Researcher: The target is MetN, the methionine import ATP-binding protein from Gammaproteobacteria: MSEVFSHPKTPLAQQFIQSTLHLDIPDDYQARLKPTALPDSVPMLRMEFTGHSVDAPLLSETARRFNVNNNIISAQMDYAGGVKFGIMLTEMHGTQEDTQAAIAWLQENHVKVEVLGYV

The starting nanobody, numbered sequentially along its chain, is: QVQLQESGGGLVQPGGSLTLSCAASGYKFTIFNFGWFRQAPGKENEGVAAINYYGDKITYADSVKGRFTISRDNAKDTVYLRMNSLKPEDTAIYYCASGLVFSRDPAAYDYWGQGTQVTVSS

Structure prediction before any mutation:
């Protein structure tokens, strides 16, 4: 179990995470979701934690490092085989520059971050 | 800001091949998804192909599936469109674009290149 989650870059590991974990976008968020940033809109993110993520409080570190605030919309997180894994939907409040820097930092720390749109 | 420049367009005979390149510069190439779009005279802008930031999600328009291949090289900050078995209806101005949302819808793209002409004719 942990070997699969420790190296989620393989197609089998990714399939297991996707088939085990699933989050739908709530209807009211789906209705507001736009493909392009508008004034006062913020990125909505899907984050995947794959067992390779740095063992650190990554969301709170983005707040301290980049002056962003994360609002968790939905999350499905678990702990198995000595590793933490899961998916999280968030909105990230901050300037465009700060949110892009935070996203890049999360990716450098092995969080798979997909921008679903803007709300 | 991402800045995009296309190259590799030109005149080619039907059945021929061409590879377009899109050189990107800017803050963080690795967080952006990329798409290739084309606009022929009298037609709307069509999303031809898209590749996500990681390179593990790719989509194509039905009209080019099996003939075109999109790829990205994050070490070189470059996106490619390899076009095989070209047809006269592929004649268009081809644009490279980038955005944070993975899509073939042009509305999802914030930064656009200036375009490169591809002409397929005898």
């Amino acid at each position: 179990m942990s070997e699969v989650f420790s190296h989620p870059k393989t197609p089998l590991a990714q399939q297991f995470i996707q088939s085990t974990l699933h989050l739908d976008i709530p209807d009211d968020y789906q209705a507001r979701l736009k493909p392009t940033a508008l004034p006062d809109s913020v990125p909505m993110l899907r984050m995947e934690f794959t067992g390779h993520s740095v063992d650190a409080p990554l969301l709170s570190e983005t707040a301290r490092r980049f002056n962003v605030n994360n609002n968790i919309i939905s999350a499905q997180m678990d702990y198995a085989g000595g590793v933490k894994f899961g998916i999280m939907l968030t909105e990230m409040h901050g300037t465009q520059e700060d949110t892009q820097a935070a996203i890049a930092w999360l990716q450098e720390n092995h969080v798979k971050v997909e921008v679903l749109g803007y709300v | 800001q991402v800045q995009l420049q296309e190259s590799g367009g030109g005149l080619v005979q039907p059945g021929g091949s061409l590879t377009l390149s899109c050189a990107a510069s800017g803050y963080k190439f690795t967080i952006f998804n990329f798409g290739w779009f084309r606009q022929a005279p009298g037609k709307e802008n069509e999303g031809v192909a898209a590749i996500n930031y990681y390179g593990d999600k790719i989509t194509y328009a039905d009209s080019v599936k099996g003939r075109f291949t999109i790829s990205r090289d994050n070490a070189k900050d470059t996106v490619y469109l390899r076009m095989n078995s070209l047809k006269p209806e592929d004649t268009a101005i081809y644009y490279c674009a980038s955005g944070l949302v993975f899509s073939r819808d042009p509305a999802a793209y914030d930064y656009w290149g200036q375009g490169t002409q591809v002409t397929v004719s005898s």

Modeller: All structures and outcomes here are computed rather than measured, with each change judged by how a model scores the predicted interface.

Researcher: What does L100V/A108S/Y109N, all in the nanobody's CDR3, do?

Modeller: It gives a far poorer predicted binder, so the starting design remains the reference. Originally, L100 rests against target strand residue V115, while A108 grazes the target's P35 and T36 and Y109 has no lasting contact. The mutant cannot be placed reliably on the target. Shorter valine may fail to reach V115, but any of these changes could contribute.

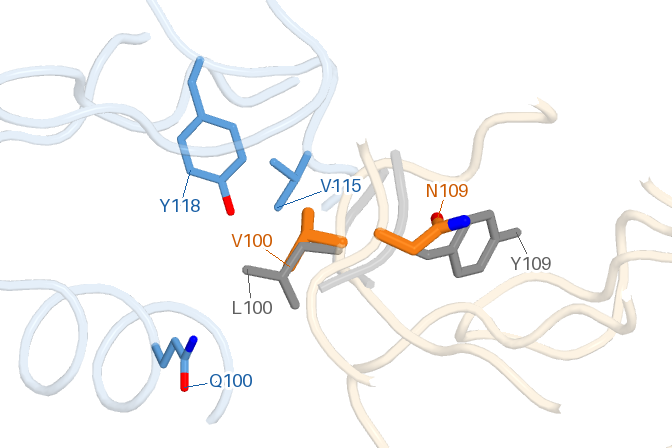
L100V and Y109N are laid onto the earlier pose near target Q100, V115 and Y118, with old side chains gray, new ones orange and target residues blue. Dashes in these pictures mark polar contacts in a single prediction; the discussion ignores those that don't recur across predictions.

Researcher: And L100A on its own?

Modeller: This is expected to be a weaker binder. Alanine leaves only a methyl group where leucine meets target V115, and the pose again becomes uncertain. That suggests leucine's nonpolar reach helps anchor CDR3.

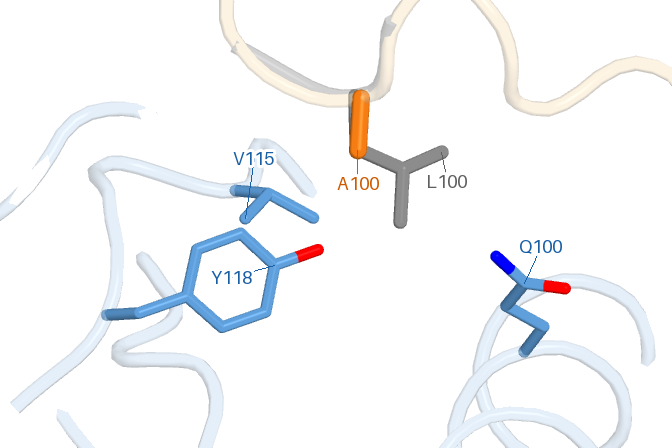
L100A is shown with target Q100, V115 and Y118.

Researcher: What about K28H in CDR1 together with Y54F in CDR2?

Modeller: K28H/Y54F is a better predicted binder and becomes the reference. Lysine lies against A104 on the target helix, whereas the histidine ring covers Q100 and A101 as well. F54 settles against target K112, where tyrosine has no consistent contact. Flat rings can suit both small helix residues and lysine's hydrocarbon stem, so either change could account for the gain.

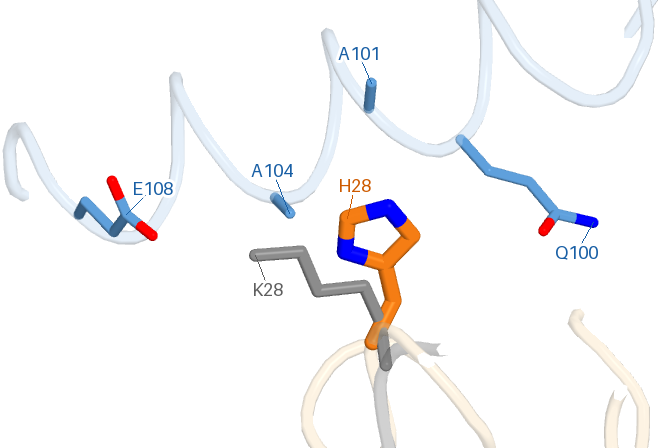
K28H is shown beside target Q100, A101, A104 and E108.

Researcher: How does T30I/L100R compare with that?

Modeller: It is inferior by the score, despite some new contacts. In CDR1, T30 only brushes target Q107, while I30 makes a backbone hydrogen bond to it. R100 keeps target V115 and reaches Y118. However, the nanobody's I31 loses its hold on Q107. That loss, or a charge beside nonpolar V115, may outweigh the additions.

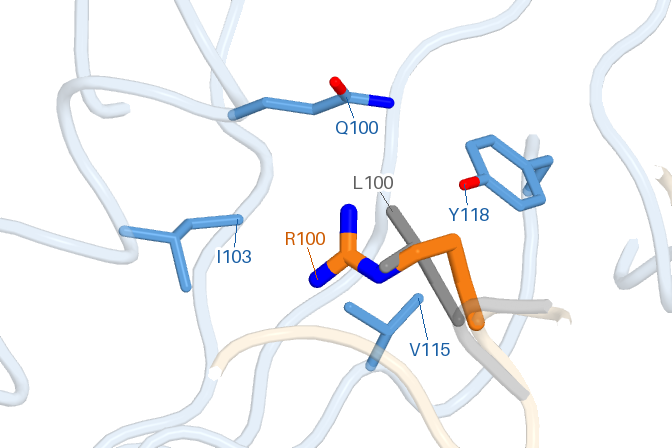
L100R is shown among target Q100, I103, V115 and Y118.

Researcher: What happens with H28V?

Modeller: The result is a poorer predicted binder. Histidine's contacts with target Q100, A101 and A104 disappear, and the nanobody's I31 again slips off Q107. Valine is more hydrophobic, but it is short and branches close to the backbone, so it probably cannot reach the helix from here.

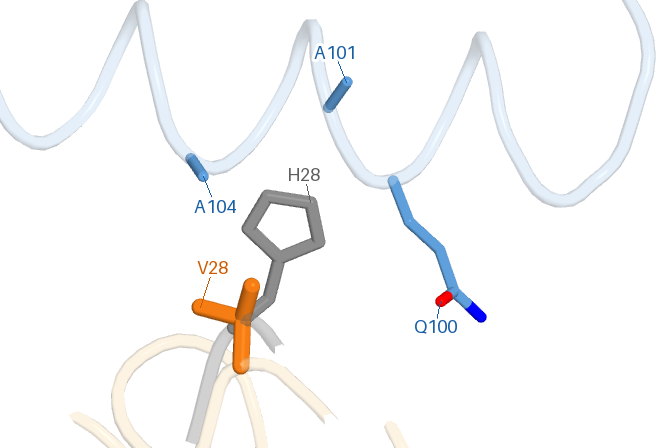
H28V is shown facing target Q100, A101 and A104.

Researcher: And F32S, further along CDR1?

Modeller: Expect a much weaker binder. F32 only skims target Q100, yet with serine the model finds no dependable arrangement of the complex. So small a contact does not explain the drop. The ring may support the nanobody's own loops, in which case its target contacts understate its role.

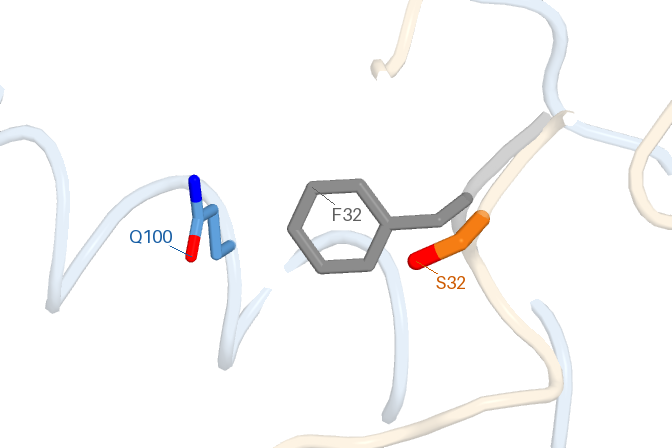
F32S is shown near target Q100.

Researcher: What comes of Y53H/V101R, in CDR2 and CDR3?

Modeller: By the score, it is far inferior. Y53 lies against target Q107, V113 and E114 and hydrogen-bonds to the V113 backbone, while V101 nestles against target P35 and L116. The mutant has no trustworthy pose. Histidine may be too short to preserve the hydrogen bond, and arginine brings bulk and charge to a nonpolar spot, but their effects cannot be separated.

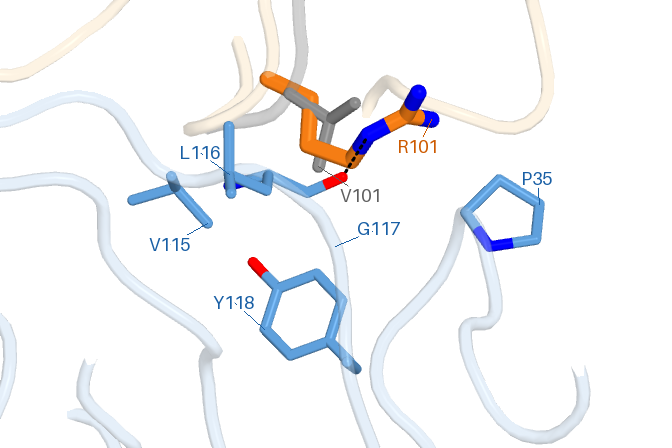
V101R is shown with target P35, V115, L116, G117 and Y118.

Researcher: How about T30L/A107L/D110H?

Modeller: That mutant is expected to be a weaker binder. L30 grazes target Q107 just as threonine does. In CDR3, A107 and D110 touch the target only lightly, whereas L107 makes a backbone hydrogen bond to target T36 and H110 hydrogen-bonds to target Y118. These contacts do not explain the decline, though they show that extra hydrogen bonds need not improve a prediction.

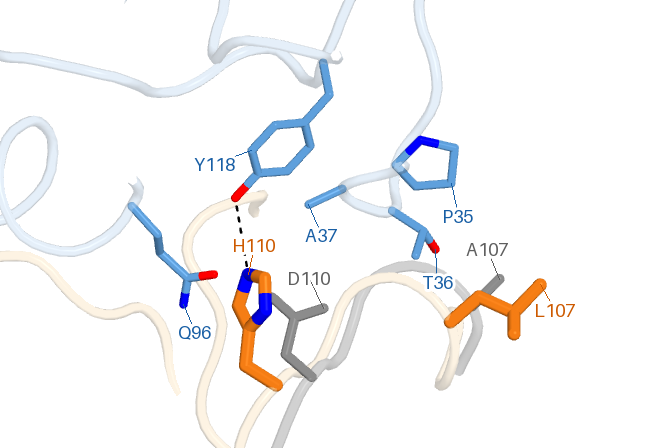
D110H and A107L are shown near target P35, T36, A37, Q96 and Y118.

Researcher: What does F54D alone do?

Modeller: It makes a better predicted binder, and it is carried forward as the reference. Phenylalanine leans on target K112, while aspartate hardly touches it. The ring's contact is therefore dispensable. A negative charge near the lysine plausibly suits this site better, although no salt bridge appears in this mutant.

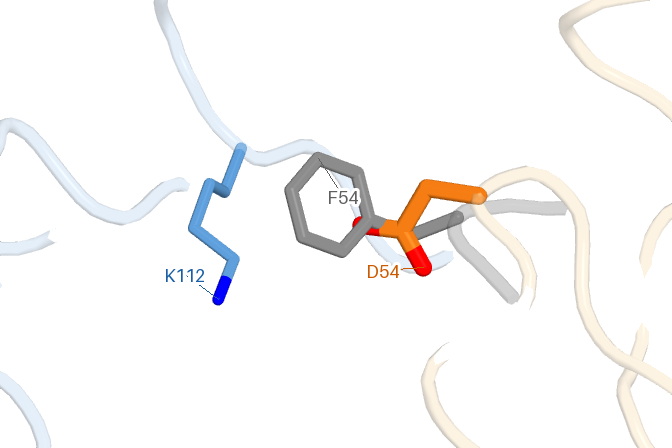
F54D is shown next to target K112.

Researcher: And H28R/F34Q/K57R on top of that?

Modeller: This combination is superior by the score and becomes the reference. R28 keeps target Q100 and A101 but gives up A104. Position 34 makes no steady target contact with either side chain, and R57 retains lysine's salt bridge to target E114. Elsewhere, the nanobody's F32 and L100 now press on target Q100 and D54 forms a salt bridge with K112, while D110 loses a hydrogen bond to T36. The gain may come from this resettling, and no single change can take the credit.

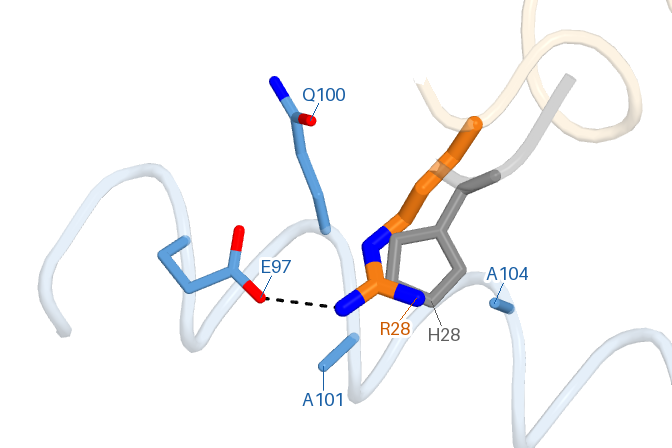
H28R is shown alongside target E97, Q100, A101 and A104.

Researcher: D56E/R57K/L100I swaps each residue for a close relative. How does it fare?

Modeller: It is a far poorer predicted binder. E56 and K57 preserve the salt bridges to target K112 and E114, but the nanobody's D54 loses its own to K112. I100 keeps target V115 and trades Q100 for Y118. Charge and hydrophobicity are conserved, so side-chain length and branching probably matter somewhere in this set.

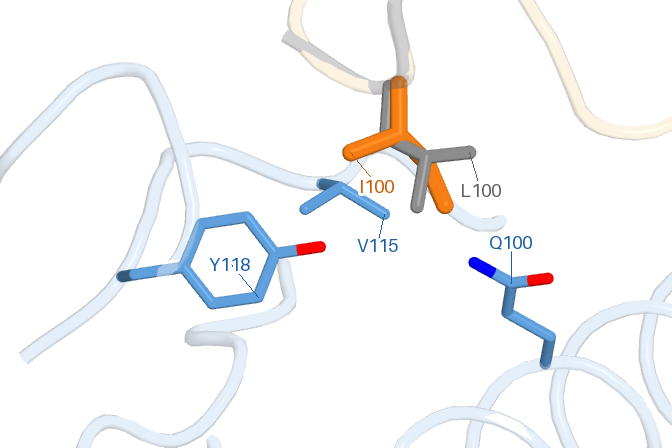
L100I is shown against target Q100, V115 and Y118.

Researcher: What is the prediction for I31T/D110Y?

Modeller: A much weaker binder is expected. I31 spans Q100, I103, A104 and Q107 on the target helix, and smaller, more polar threonine retains only A104. The nanobody's R28 and F32 also come away from Q100. Y110 gains a hydrogen bond to target Y118, and the backbone of the nanobody's A107 gains one to T36. These apparently cannot make up for the loosened grip on the helix.

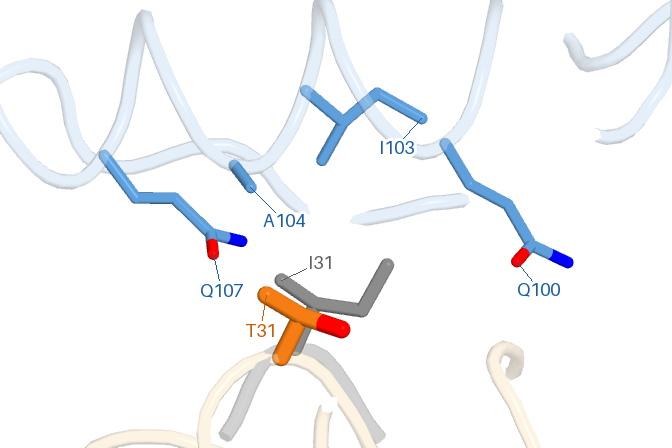
I31T is shown with target Q100, I103, A104 and Q107.

Researcher: And R28P/R57K/D110Q?

Modeller: The score ranks it as inferior. Proline merely brushes target Q100, where arginine lies along Q100 and A101. K57 still pairs with target E114, and Q110 makes only glancing contacts. The nanobody's A107 gains a backbone hydrogen bond to T36, but D54 loses its K112 salt bridge and L100 leaves target Q100. As with valine, a short residue at 28 seems to cover the helix poorly, though the other changes may contribute.

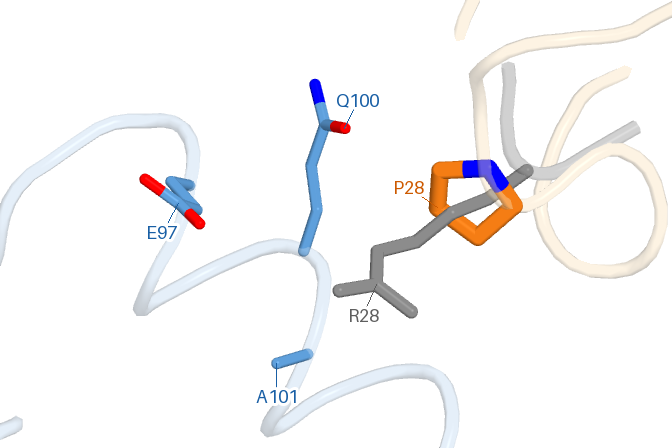
R28P is shown near target E97, Q100 and A101.

Researcher: Where does F32L/Y109S land?

Modeller: It comes out as a much poorer predicted binder. Leucine does not maintain phenylalanine's contact with target Q100, serine loses tyrosine's light touch on T36, and the nanobody's V101 separates from target L116. Both changes remove an aromatic ring. Given F32S, position 32 is a likely contributor, but Y109 may also help shape CDR3.

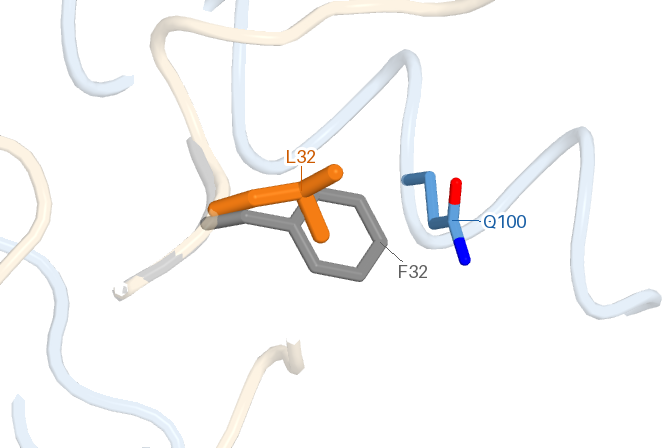
F32L is shown beside target Q100.

Researcher: What about R57Y/L100M/A108T?

Modeller: It is about level by the score, and the reference stays. Y57 exchanges the salt bridge with target E114 for a hydrogen bond to Q18 and contact with K112. Flexible, nonpolar M100 holds target V115 but not Q100. T108 moves onto target P35 as the nanobody's V101 leaves it. Gains and losses may cancel, and the E114 bridge appears replaceable in this combination.

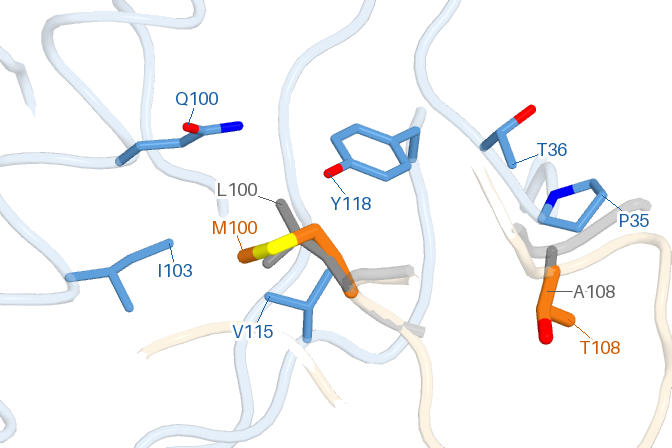
L100M and A108T are shown with target P35, T36, Q100, I103, V115 and Y118.

Researcher: How does Y53R/A108T/D110K do?

Modeller: It is expected to be a far weaker binder, and its position on the target is unresolved. Y53 ordinarily fits against target Q107 and V113 and hydrogen-bonds to the V113 backbone, whereas A108 and D110 only skim the target loop around T36. Losing tyrosine is a plausible cause, as in the Y53H mutant, but the charge reversal at 110 could matter too.

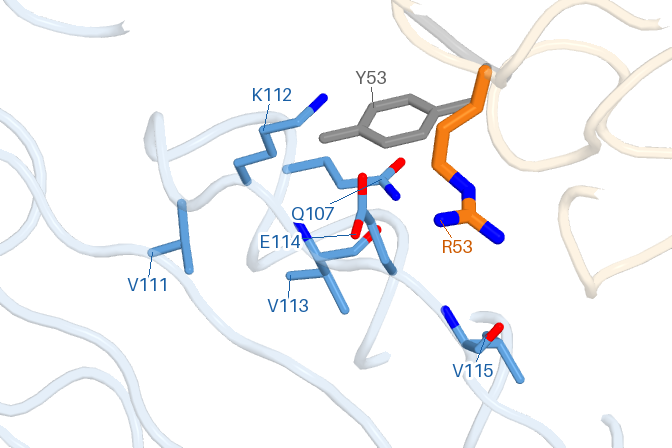
Y53R is laid onto the earlier pose near target Q107, V111, K112, V113, E114 and V115.

Researcher: And F32N/L100F/A107V?

Modeller: This mutant is far inferior by the score. N32 loses the contact with target Q100, while F100 keeps leucine's partners, target Q100 and V115, and V107 fits more closely against target P35. Since CDR3 holds its contacts, suspicion falls on the missing ring at 32, although crowding by the larger residues remains possible.

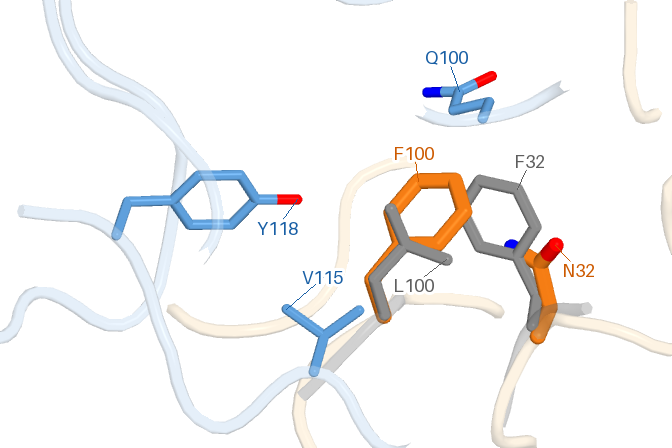
L100F and F32N are shown near target Q100, V115 and Y118.

Researcher: Which design is best overall?

Modeller: The one carrying K28R/F34Q/Y54D/K57R relative to the start. It is a far better predicted binder, with a confidently modelled interface: QVQLQESGGGLVQPGGSLTLSCAASGYRFTIFNQGWFRQAPGKENEGVAAINYDGDRITYADSVKGRFTISRDNAKDTVYLRMNSLKPEDTAIYYCASGLVFSRDPAAYDYWGQGTQVTVSS

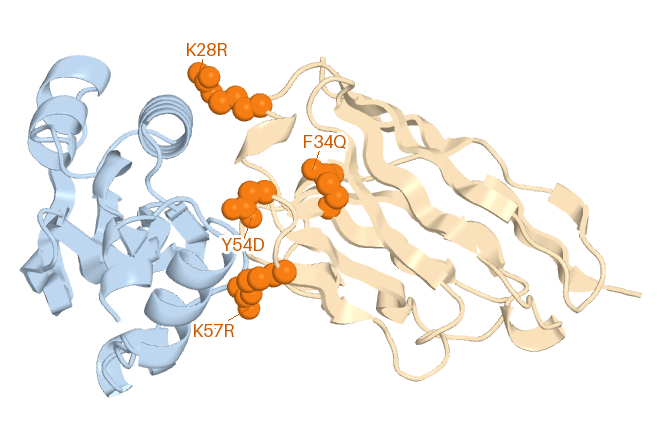
The whole final complex is shown with the target pale blue, the binder pale orange and side chains that differ from the start as orange spheres.

Researcher: What does this target want from a binder?

Modeller: The predictions favor close coverage of the target helix from Q100 to Q107 by CDR1. That means a residue with reach at 28, such as arginine or histidine, nonpolar isoleucine at 31 and phenylalanine at 32.

Along the target strand, they favor CDR2's Y53 hydrogen-bonding to the V113 backbone, with complementary charges nearby: D54 and D56 for target K112, and R57 for target E114, though tyrosine at 57 is tolerated in one combination. In CDR3, they favor L100 against target Q100 and V115, with methionine a possible alternative, and compact, nonpolar V101 against target P35, V115 and L116.

They argue against shortening 28 or 100 and against replacing F32. Substitutions at 31, 53 and 101 also fare badly, though only alongside other changes. Extra hydrogen bonds to target T36 or Y118 appear in poorer predicted binders, so they are not worth pursuing at the expense of the helix and strand contacts.